Client: How does a small protein grip a loop-rich site that mixes greasy side chains with arginines? My target is a VOC family protein from Azohydromonas.

Target: MPTPSPAGLPVLLPRCSSPLVLLEHVNLTQPDQQLATLFYVVGLGFTRDPFLMVGLDNMWVNIGRTQMHLPTGAPQRLRGRIGLTVPWLRHLPARLEPLRKPLAHTAFDVRAADEALLVRCPWGNAFSVHAAPPGETLPGIAYVELDVPAGTAEGLARFYTELLGAPASLAGLGDGLQRALVPVASGQSLRFVESRAPLPAYDGHHVQLYIDPPEGAHRRLAEHSLLQRDRGPQDWRFTDLVDPGEGRALYQLEHEMRGCRHPLFGRRLVNRNPAQRQATYRPGEDELPEAPSPRNALDGGGTPP

Starting minibinder: ERLFYQDDDGSLIFFDEESLKKFAKELLEAKKKDPNFDLKKFLESQGYKIDSGKDSKIDIEKILQEYLKEE

The predicted pose of the binder on its target:
């Protein structure tokens, strides 16, 4: 049976005070750019980033103010699921149905469940696709939910709280299992759900987050010898999640960390309107309406009406 | 003023359409003025490094022609 999502958690949390500003992308290598385009762009209705140029067989897909990064390589699988919000949820079954035949030889799958659509990409990554909040015109990554070994959620909550300075909370799941919830200021979250099911080996997939201010977290992770690819407080990574009180290794997930002075913070992401059709074309509706980005909001720049 | 960010794998990420068009125009003008135009030298003159540790096969001319197509 699939691991259940924690009961009672909203898809998006209320905006909150956290140094974690934005969970901006998930990075998953995959072996076939044409199948990835068919799934993410044609099927789900997302936009291939038109300004990623001069790369090694890569695709960035824009999902509102967030992205999927999809370099060519051996297929990576997140050990869990990705929650998405889309304004066009009611149209997704019709968009995805024509993909069944060309993806029949893959792990592609679509199932309805309550108020969500459960979708697997051709390489088995699981997505829970939810309706966007009322009034929201952009899609987004709402959460990344990870399966973790029983007994690790408390240490994971301590890791984020004490080393990243990002408050985390715990809740029981029954049968002695817990989950850790790490809110992101945007309303997104990381979720760590304990399970007794076997956990696959970590394969190098990663998440990217913006943190403000970055200096305390950067220093504390340096003191614990956890930093990787360290280019100073505005650009660094870590992979090993440890219990800070014991130093015990709990989990692996690479985090690409950026401060808000990173050049890509606040870069506008193009989102094409997936509802445009030749037979019913609507002039002026080629792009989804935009809201100020986190960088634009922080800069306080003059906003057109 | 900066037209793009260069990622660790050598990819160029342009900040917006204006930045890409400005880069494409500068590239095409440089190519027009020099029959022995070398893309690597042009990128290096702009302060960017082509990293031998990540093989980048760049078809910038193909991409830029798509943006500069005759209307």
């Amino acid at each position: 049976m699939p691991t259940p999502s924690p009961a009672g958690l909203p898809v998006l949390l209320p905006r909150c005070s956290s140094p974690l500003v934005l969970l901006e992308h998930v990075n998953l290598t995959q072996p076939d750019q044409q199948l990835a385009t068919l799934f993410y762009v044609v099927g789900l209705g997302f936009t291939r980033d038109p300004f990623l140029m001069v790369g090694l067989d890569n695709m960035w897909v824009n999902i509102g103010r967030t992205q999927m990064h999809l370099p060519t390589g051996a297929p990576q699988r997140l050990r869990g699921r990705i929650g998405l919000t889309v304004p066009w949820l009611r149209h997704l079954p019709a968009r995805l149905e024509p993909l069944r035949k060309p993806l029949a030889h893959t792990a592609f799958d679509v199932r309805a469940a309550d108020e969500a659509l459960l979708v697997r990409c051709p390489w088995g990554n699981a997505f829970s696709v939810h309706a966007a909040p009322p009034g929201e015109t952009l899609p987004g990554i709402a959460y990344v939910e990870l399966d973790v070994p029983a007994g690790t959620a408390e240490g994971l909550a301590r890791f984020y709280t004490e080393l990243l300075g990002a408050p985390a909370s715990l809740a029981g799941l029954g049968d002695g299992l817990q989950r850790a919830l790490v809110p992101v200021a945007s309303g997104q979250s990381l979720r760590f759900v304990e399970s007794r099911a076997p956990l696959p080996a970590y394969d190098g997939h990663h998440v990217q987050l913006y943190i403000d201010p970055p200096e305390g977290a950067h220093r504390r992770l340096a003191e614990h010898s956890l930093l990787q690819r360290d280019r100073g407080p505005q650009d660094w990574r870590f992979t090993d999640l440890v219990d800070p009180g014991e130093g015990r290794a709990l989990y692996q997930l690479e985090h690409e960390m950026r401060g808000c002075r990173h050049p890509l913070f606040g870069r506008r992401l193009v989102n094409r309107n997936p509802a445009q059709r030749q037979a019913t074309y609507r002039p002026g509706e080629d792009e989804l309406p935009e809201a100020p980005s986190p960088r634009n909001a922080l800069d306080g720049g003059g906003t057109p009406p | 003023e900066r037209l793009f960010y260069q990622d660790d794998d050598g990819s160029l990420i342009f900040f917006d359409e204006e930045s890409l068009k400005k880069f494409a125009k500068e590239l095409l003008e440089a190519k027009k003025k020099d029959p022995n135009f070398d893309l690597k030298k042009f990128l290096e003159s702009q302060g960017y490094k082509i990293d031998s540790g990540k093989d980048s096969k760049i078809d910038i001319e193909k991409i830029l022609q798509e943006y500069l197509k005759e209307e």

Consultant: It must cover the nonpolar surface while satisfying polar groups. Binder Leu12 and Phe14 make backbone hydrogen bonds to target Met53 and Phe51, binder Ile13 rests against target Trp60, and binder Asp8 pairs with target Arg229 and Arg231. All structures and effects here are computed, not measured.

Client: Each swap goes into the parent, the best binder so far. Is lysine in place of Arg2 stronger or weaker?

Consultant: Stronger, by prediction, so it is kept. Arginine only grazes target Pro263 and lysine makes no lasting contact, leaving the gain unexplained.

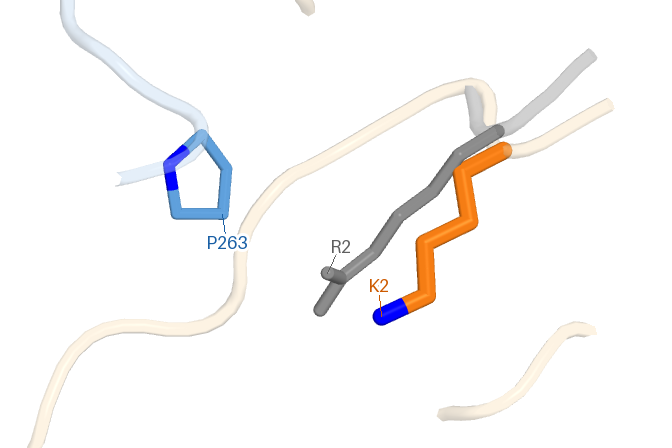
Lysine in place of Arg2 near target Pro263, with old side chains gray, new ones orange and target residues blue. In every panel, a dashed line is a polar contact in that particular model; the description keeps to bonds found in a majority of the models.

Client: How would you classify aspartate in place of Phe15: stronger, weaker or unchanged?

Consultant: Weaker, as modelled. The ring lies against target Pro263 and Leu264, whereas aspartate merely brushes target Phe51, Arg267 and Arg268. New hydrogen bonds elsewhere apparently cannot replace that nonpolar cover.

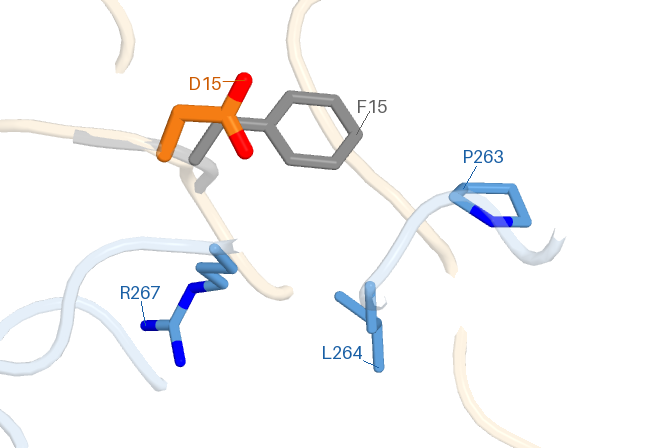
Aspartate in place of Phe15, with target Pro263, Leu264 and Arg267.

Client: Should glutamate in place of Ile58 go into affinity maturation?

Consultant: No, it is predicted to undermine binding badly. Isoleucine covers target Met53 and Val54; glutamate loses both, and the binder shifts. A charge probably suits this greasy patch poorly.

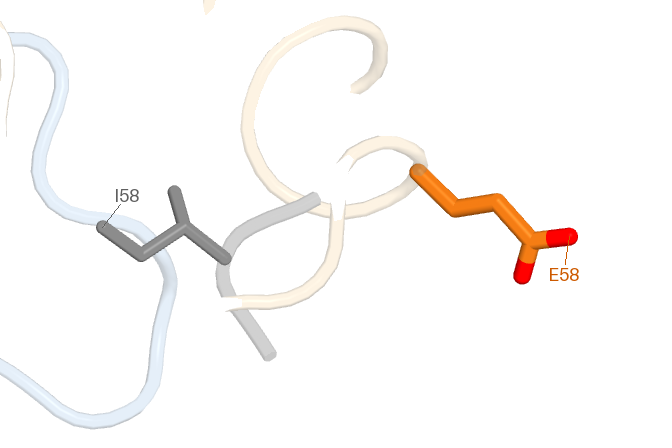
Glutamate in place of Ile58, with the old binder laid onto the new pose.

Client: Does binding rise with lysine in place of Gly53?

Consultant: No, predicted binding stays about flat, and the parent stands. Neither residue holds a contact with the target.

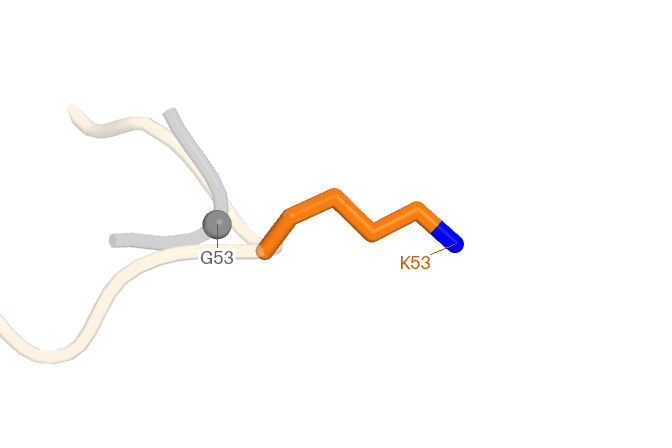
Lysine in place of Gly53, with no target residue close enough to draw.

Client: What affinity change do you expect from isoleucine in place of Tyr5, leucine in place of Ile13 and glutamate in place of Asp16?

Consultant: A large predicted decrease, with no reliable placement of the binder. In the parent, Tyr5 hydrogen-bonds to target His262 and covers Pro263 and Leu264, Ile13 meets target Leu52, Trp60 and Arg267, and Asp16 skims target Phe51. Losing tyrosine's ring and hydroxyl may matter, but no single swap can be blamed.

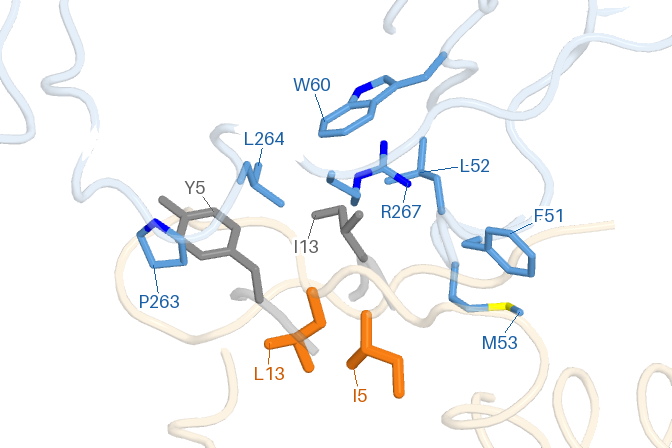
Leucine in place of Ile13 and isoleucine in place of Tyr5, laid onto the parent's pose near target Trp60, Pro263 and Leu264.

Client: How does aspartate in place of Gln6 alter the interaction?

Consultant: The predicted interaction is greatly diminished, and the binding mode becomes uncertain. Gln6 has no persistent target contact to explain this. Aspartate, a poor strand former, may unsettle the binder's first strand.

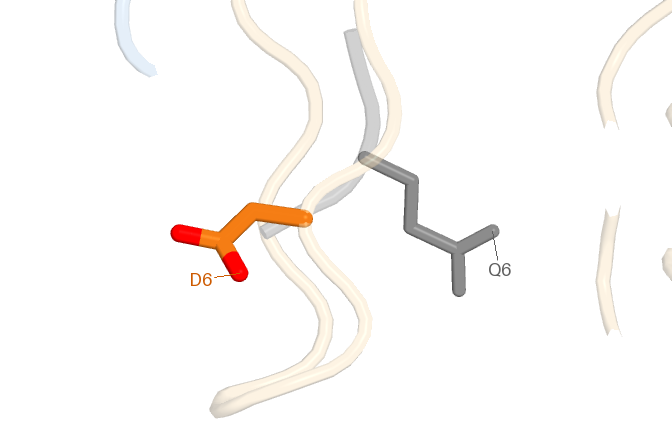
Aspartate in place of Gln6, with no target residue close enough to draw.

Client: Is glutamine in place of Ile13 stronger or weaker than the parent?

Consultant: Far weaker in the prediction, without a dependable pose. Isoleucine nestles against target Leu52, Trp60 and Arg267, where a polar amide would probably be poorly satisfied.

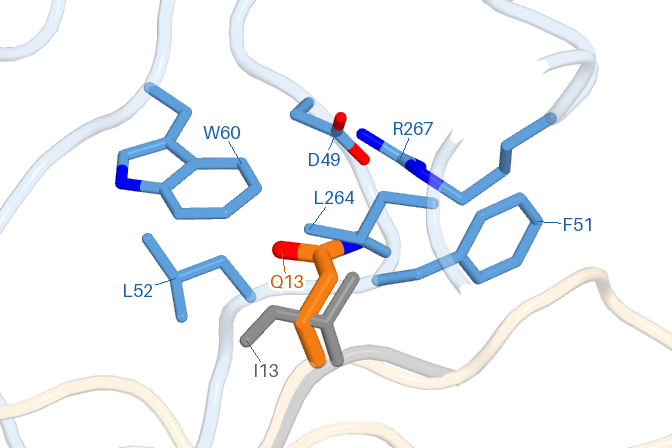
Glutamine in place of Ile13, with target Leu52, Trp60 and Arg267.

Client: And valine in place of Ile13: stronger, weaker or unchanged?

Consultant: A stronger predicted binder, and the new parent. Valine keeps target Trp60 and Arg267 but gives up Leu52. It remains nonpolar and branched near the backbone, as strands favor, and its smaller size may fit better.

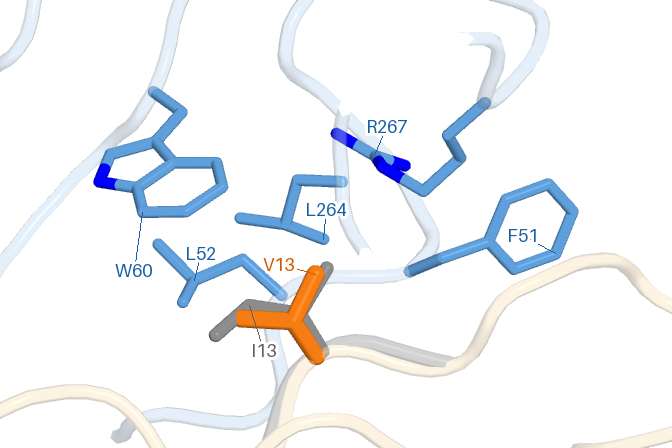
Valine in place of Ile13, with target Leu52, Trp60 and Arg267.

Client: Does asparagine in place of Ile63 belong in affinity maturation?

Consultant: No, it lowers computed binding. From the binder's third helix, isoleucine touches target Val54 and Gly55. Asparagine meets Met53 instead, and is probably too polar for this surface.

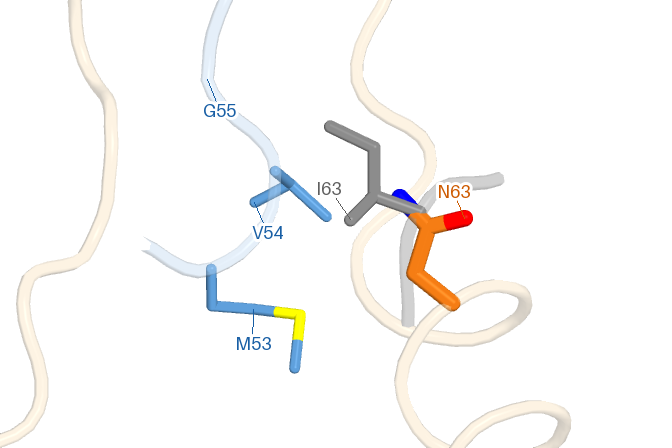
Asparagine in place of Ile63, with target Met53, Val54 and Gly55.

Client: Does phenylalanine in place of Asp59 raise binding?

Consultant: No, predicted binding falls sharply. Aspartate has no stable target contact, while the ring reaches target Met53 and Val54, so added contact does not explain the result. Aspartate may help start the binder's adjoining helix.

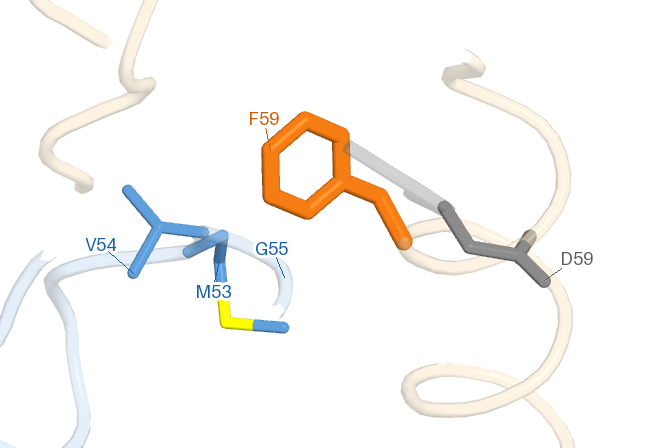
Phenylalanine in place of Asp59, with the old binder laid onto the new pose near target Met53, Val54 and Gly55.

Client: What happens to affinity with tyrosine in place of Asp8, phenylalanine in place of Leu12 and leucine in place of Ile63?

Consultant: Expect a large decrease, with no trustworthy pose. The parent's Asp8 forms salt bridges with target Arg229, Arg231 and Arg237, which tyrosine cannot make. Leu12 pairs with the backbone of target Met53, and Ile63 covers target Val54, so the cause could lie at any of these positions.

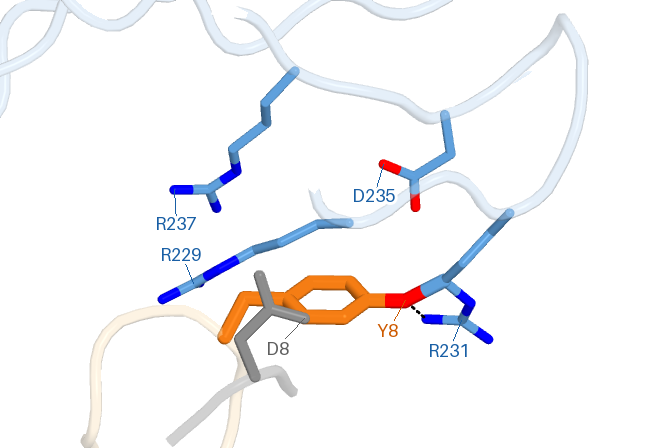
Tyrosine in place of Asp8, with target Arg229, Arg231 and Arg237.

Client: How is the interaction altered by serine in place of Asp9, methionine in place of Leu12 and valine in place of Phe14?

Consultant: It is much diminished in the prediction, and the binder's position is unresolved. Asp9 only grazes target Asn58, but Leu12 and Phe14 supply the backbone pairing. Losing Phe14's ring against target Met53 is a plausible cause, though not isolated.

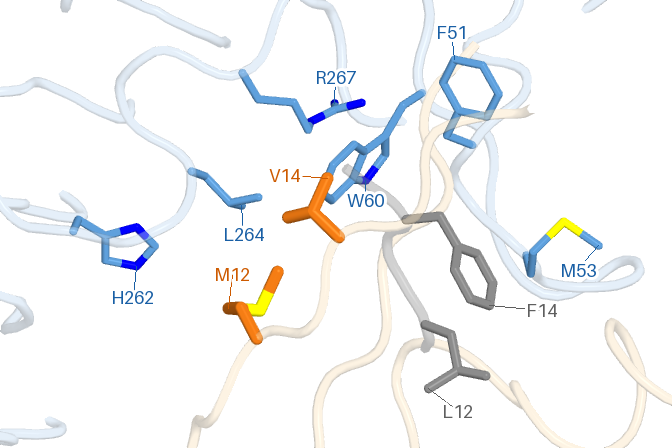
Valine in place of Phe14 and methionine in place of Leu12, laid onto the parent's pose near target Phe51 and Met53.

Client: Is a variant with glutamate in place of Asp7, alanine in place of Ser11 and lysine in place of Leu20 stronger or weaker?

Consultant: Stronger, as computed, and all three carry forward. Asp7 hardly reaches target Trp60; the longer glutamate lies against it and forms a salt bridge with target Arg258. Alanine settles onto target Val54, which serine only brushes. Lysine keeps leucine's contact with target Phe51, drops Met53 and hydrogen-bonds to the backbone of Pro50. Binder Asp8 loses target Arg237. The credit belongs to the set.

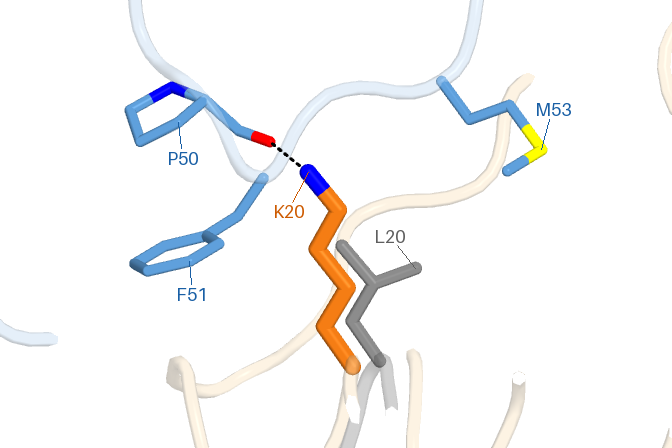
Lysine in place of Leu20, with target Pro50, Phe51 and Met53.

Client: On this parent, is phenylalanine in place of Asp59 stronger, weaker or unchanged?

Consultant: Weaker, by prediction. Unlike aspartate, the ring touches target Val54, but the binder shifts: its Ile58 loses target Val54 and Asp57, and its Leu12 loses target Met53. The ring seems to displace useful packing.

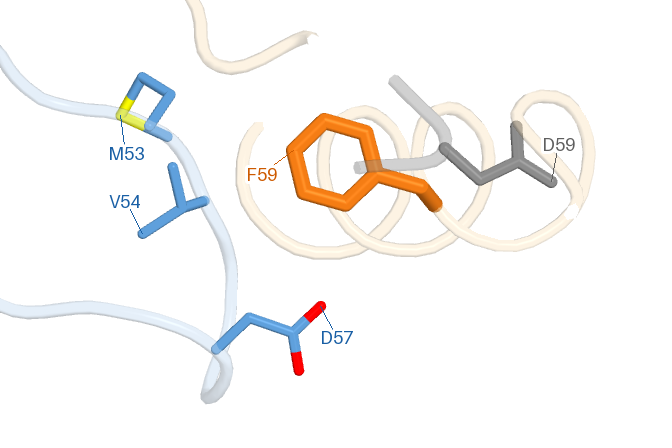
Phenylalanine in place of Asp59, with target Met53, Val54 and Asp57.

Client: Should lysine in place of Gly53 enter affinity maturation now?

Consultant: It is optional, as modelled binding is essentially unaffected. Neither residue engages the target, and the parent keeps glycine.

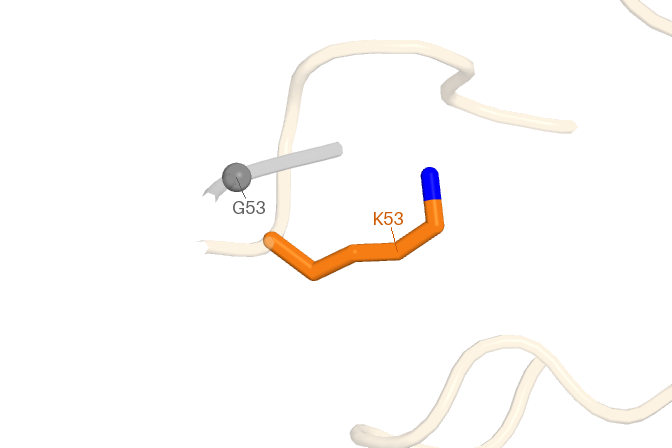
Lysine in place of Gly53, with no target residue near enough to show.

Client: Does binding rise with arginine in place of Ala11?

Consultant: No, it is predicted to fall steeply, with no convincing pose. Alanine's methyl sits against target Val54, where a long, charged side chain probably lacks room.

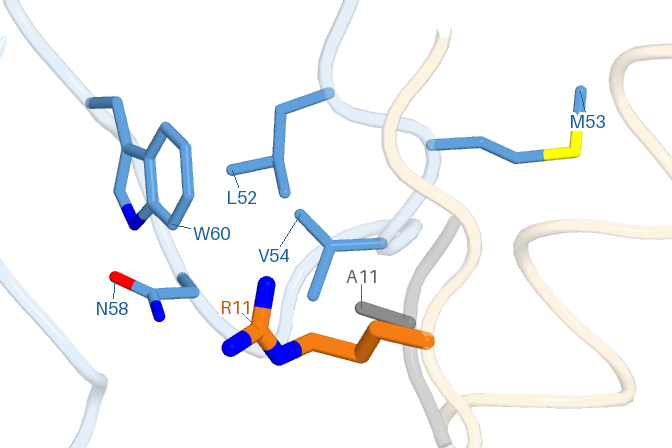
Arginine in place of Ala11, laid onto the parent's pose near target Leu52, Val54 and Asn58.

Client: What affinity change follows serine in place of Asp8, alanine in place of Lys20 and alanine in place of Leu64?

Consultant: A large computed decrease. Serine trades salt bridges with target Arg229 and Arg231 for a hydrogen bond to Arg229. Ala20 loses target Pro50 and most of its hold on Phe51, Ala64 loses target Met53, and the binder shifts. Each loss could contribute.

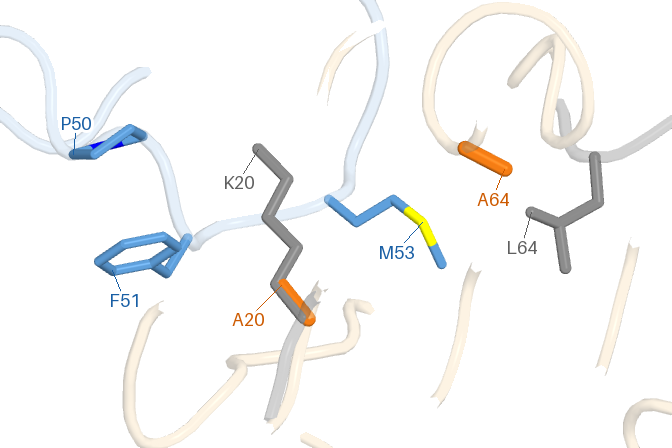
Alanine in place of Lys20 and of Leu64, with target Pro50, Phe51 and Met53.

Client: Which design comes out best?

Consultant: The one carrying Lys2, Glu7, Ala11, Val13 and Lys20, predicted to bind far better than the start, with a confidently modelled interface.

Its sequence: EKLFYQEDDGALVFFDEESKKKFAKELLEAKKKDPNFDLKKFLESQGYKIDSGKDSKIDIEKILQEYLKEE

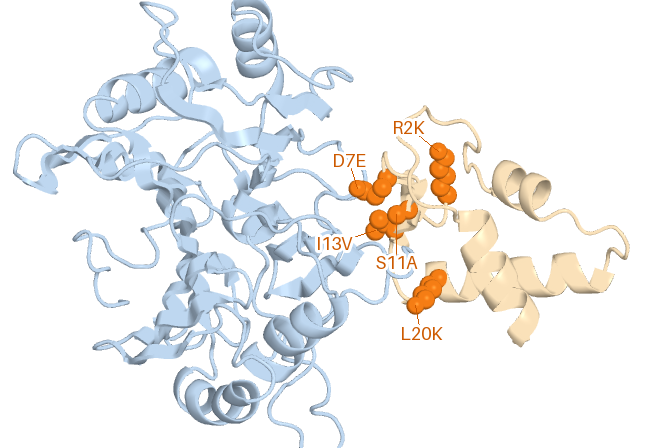
The final complex, with the target pale blue, the binder pale orange and side chains that differ from the start as orange spheres.

Client: So what does this target want?

Consultant: The predictions favor a binder strand paired with target Phe51 and Met53 through Leu12 and Phe14, with compact, nonpolar Val13 against target Trp60. Around it, they favor binder rings at 5 and 15 over target Pro263 and Leu264, and aliphatic side chains at 58, 60, 63 and 64 around target Met53 and Val54. On evidence from combined swaps, they also favor binder acids at 7 and 8 facing the target's arginines, and lysine at 20 reaching target Pro50.

In the binder, they favor keeping position 11 small and avoiding polar replacements at 13, 15, 58 and 63, aspartate at 6 and phenylalanine at 59.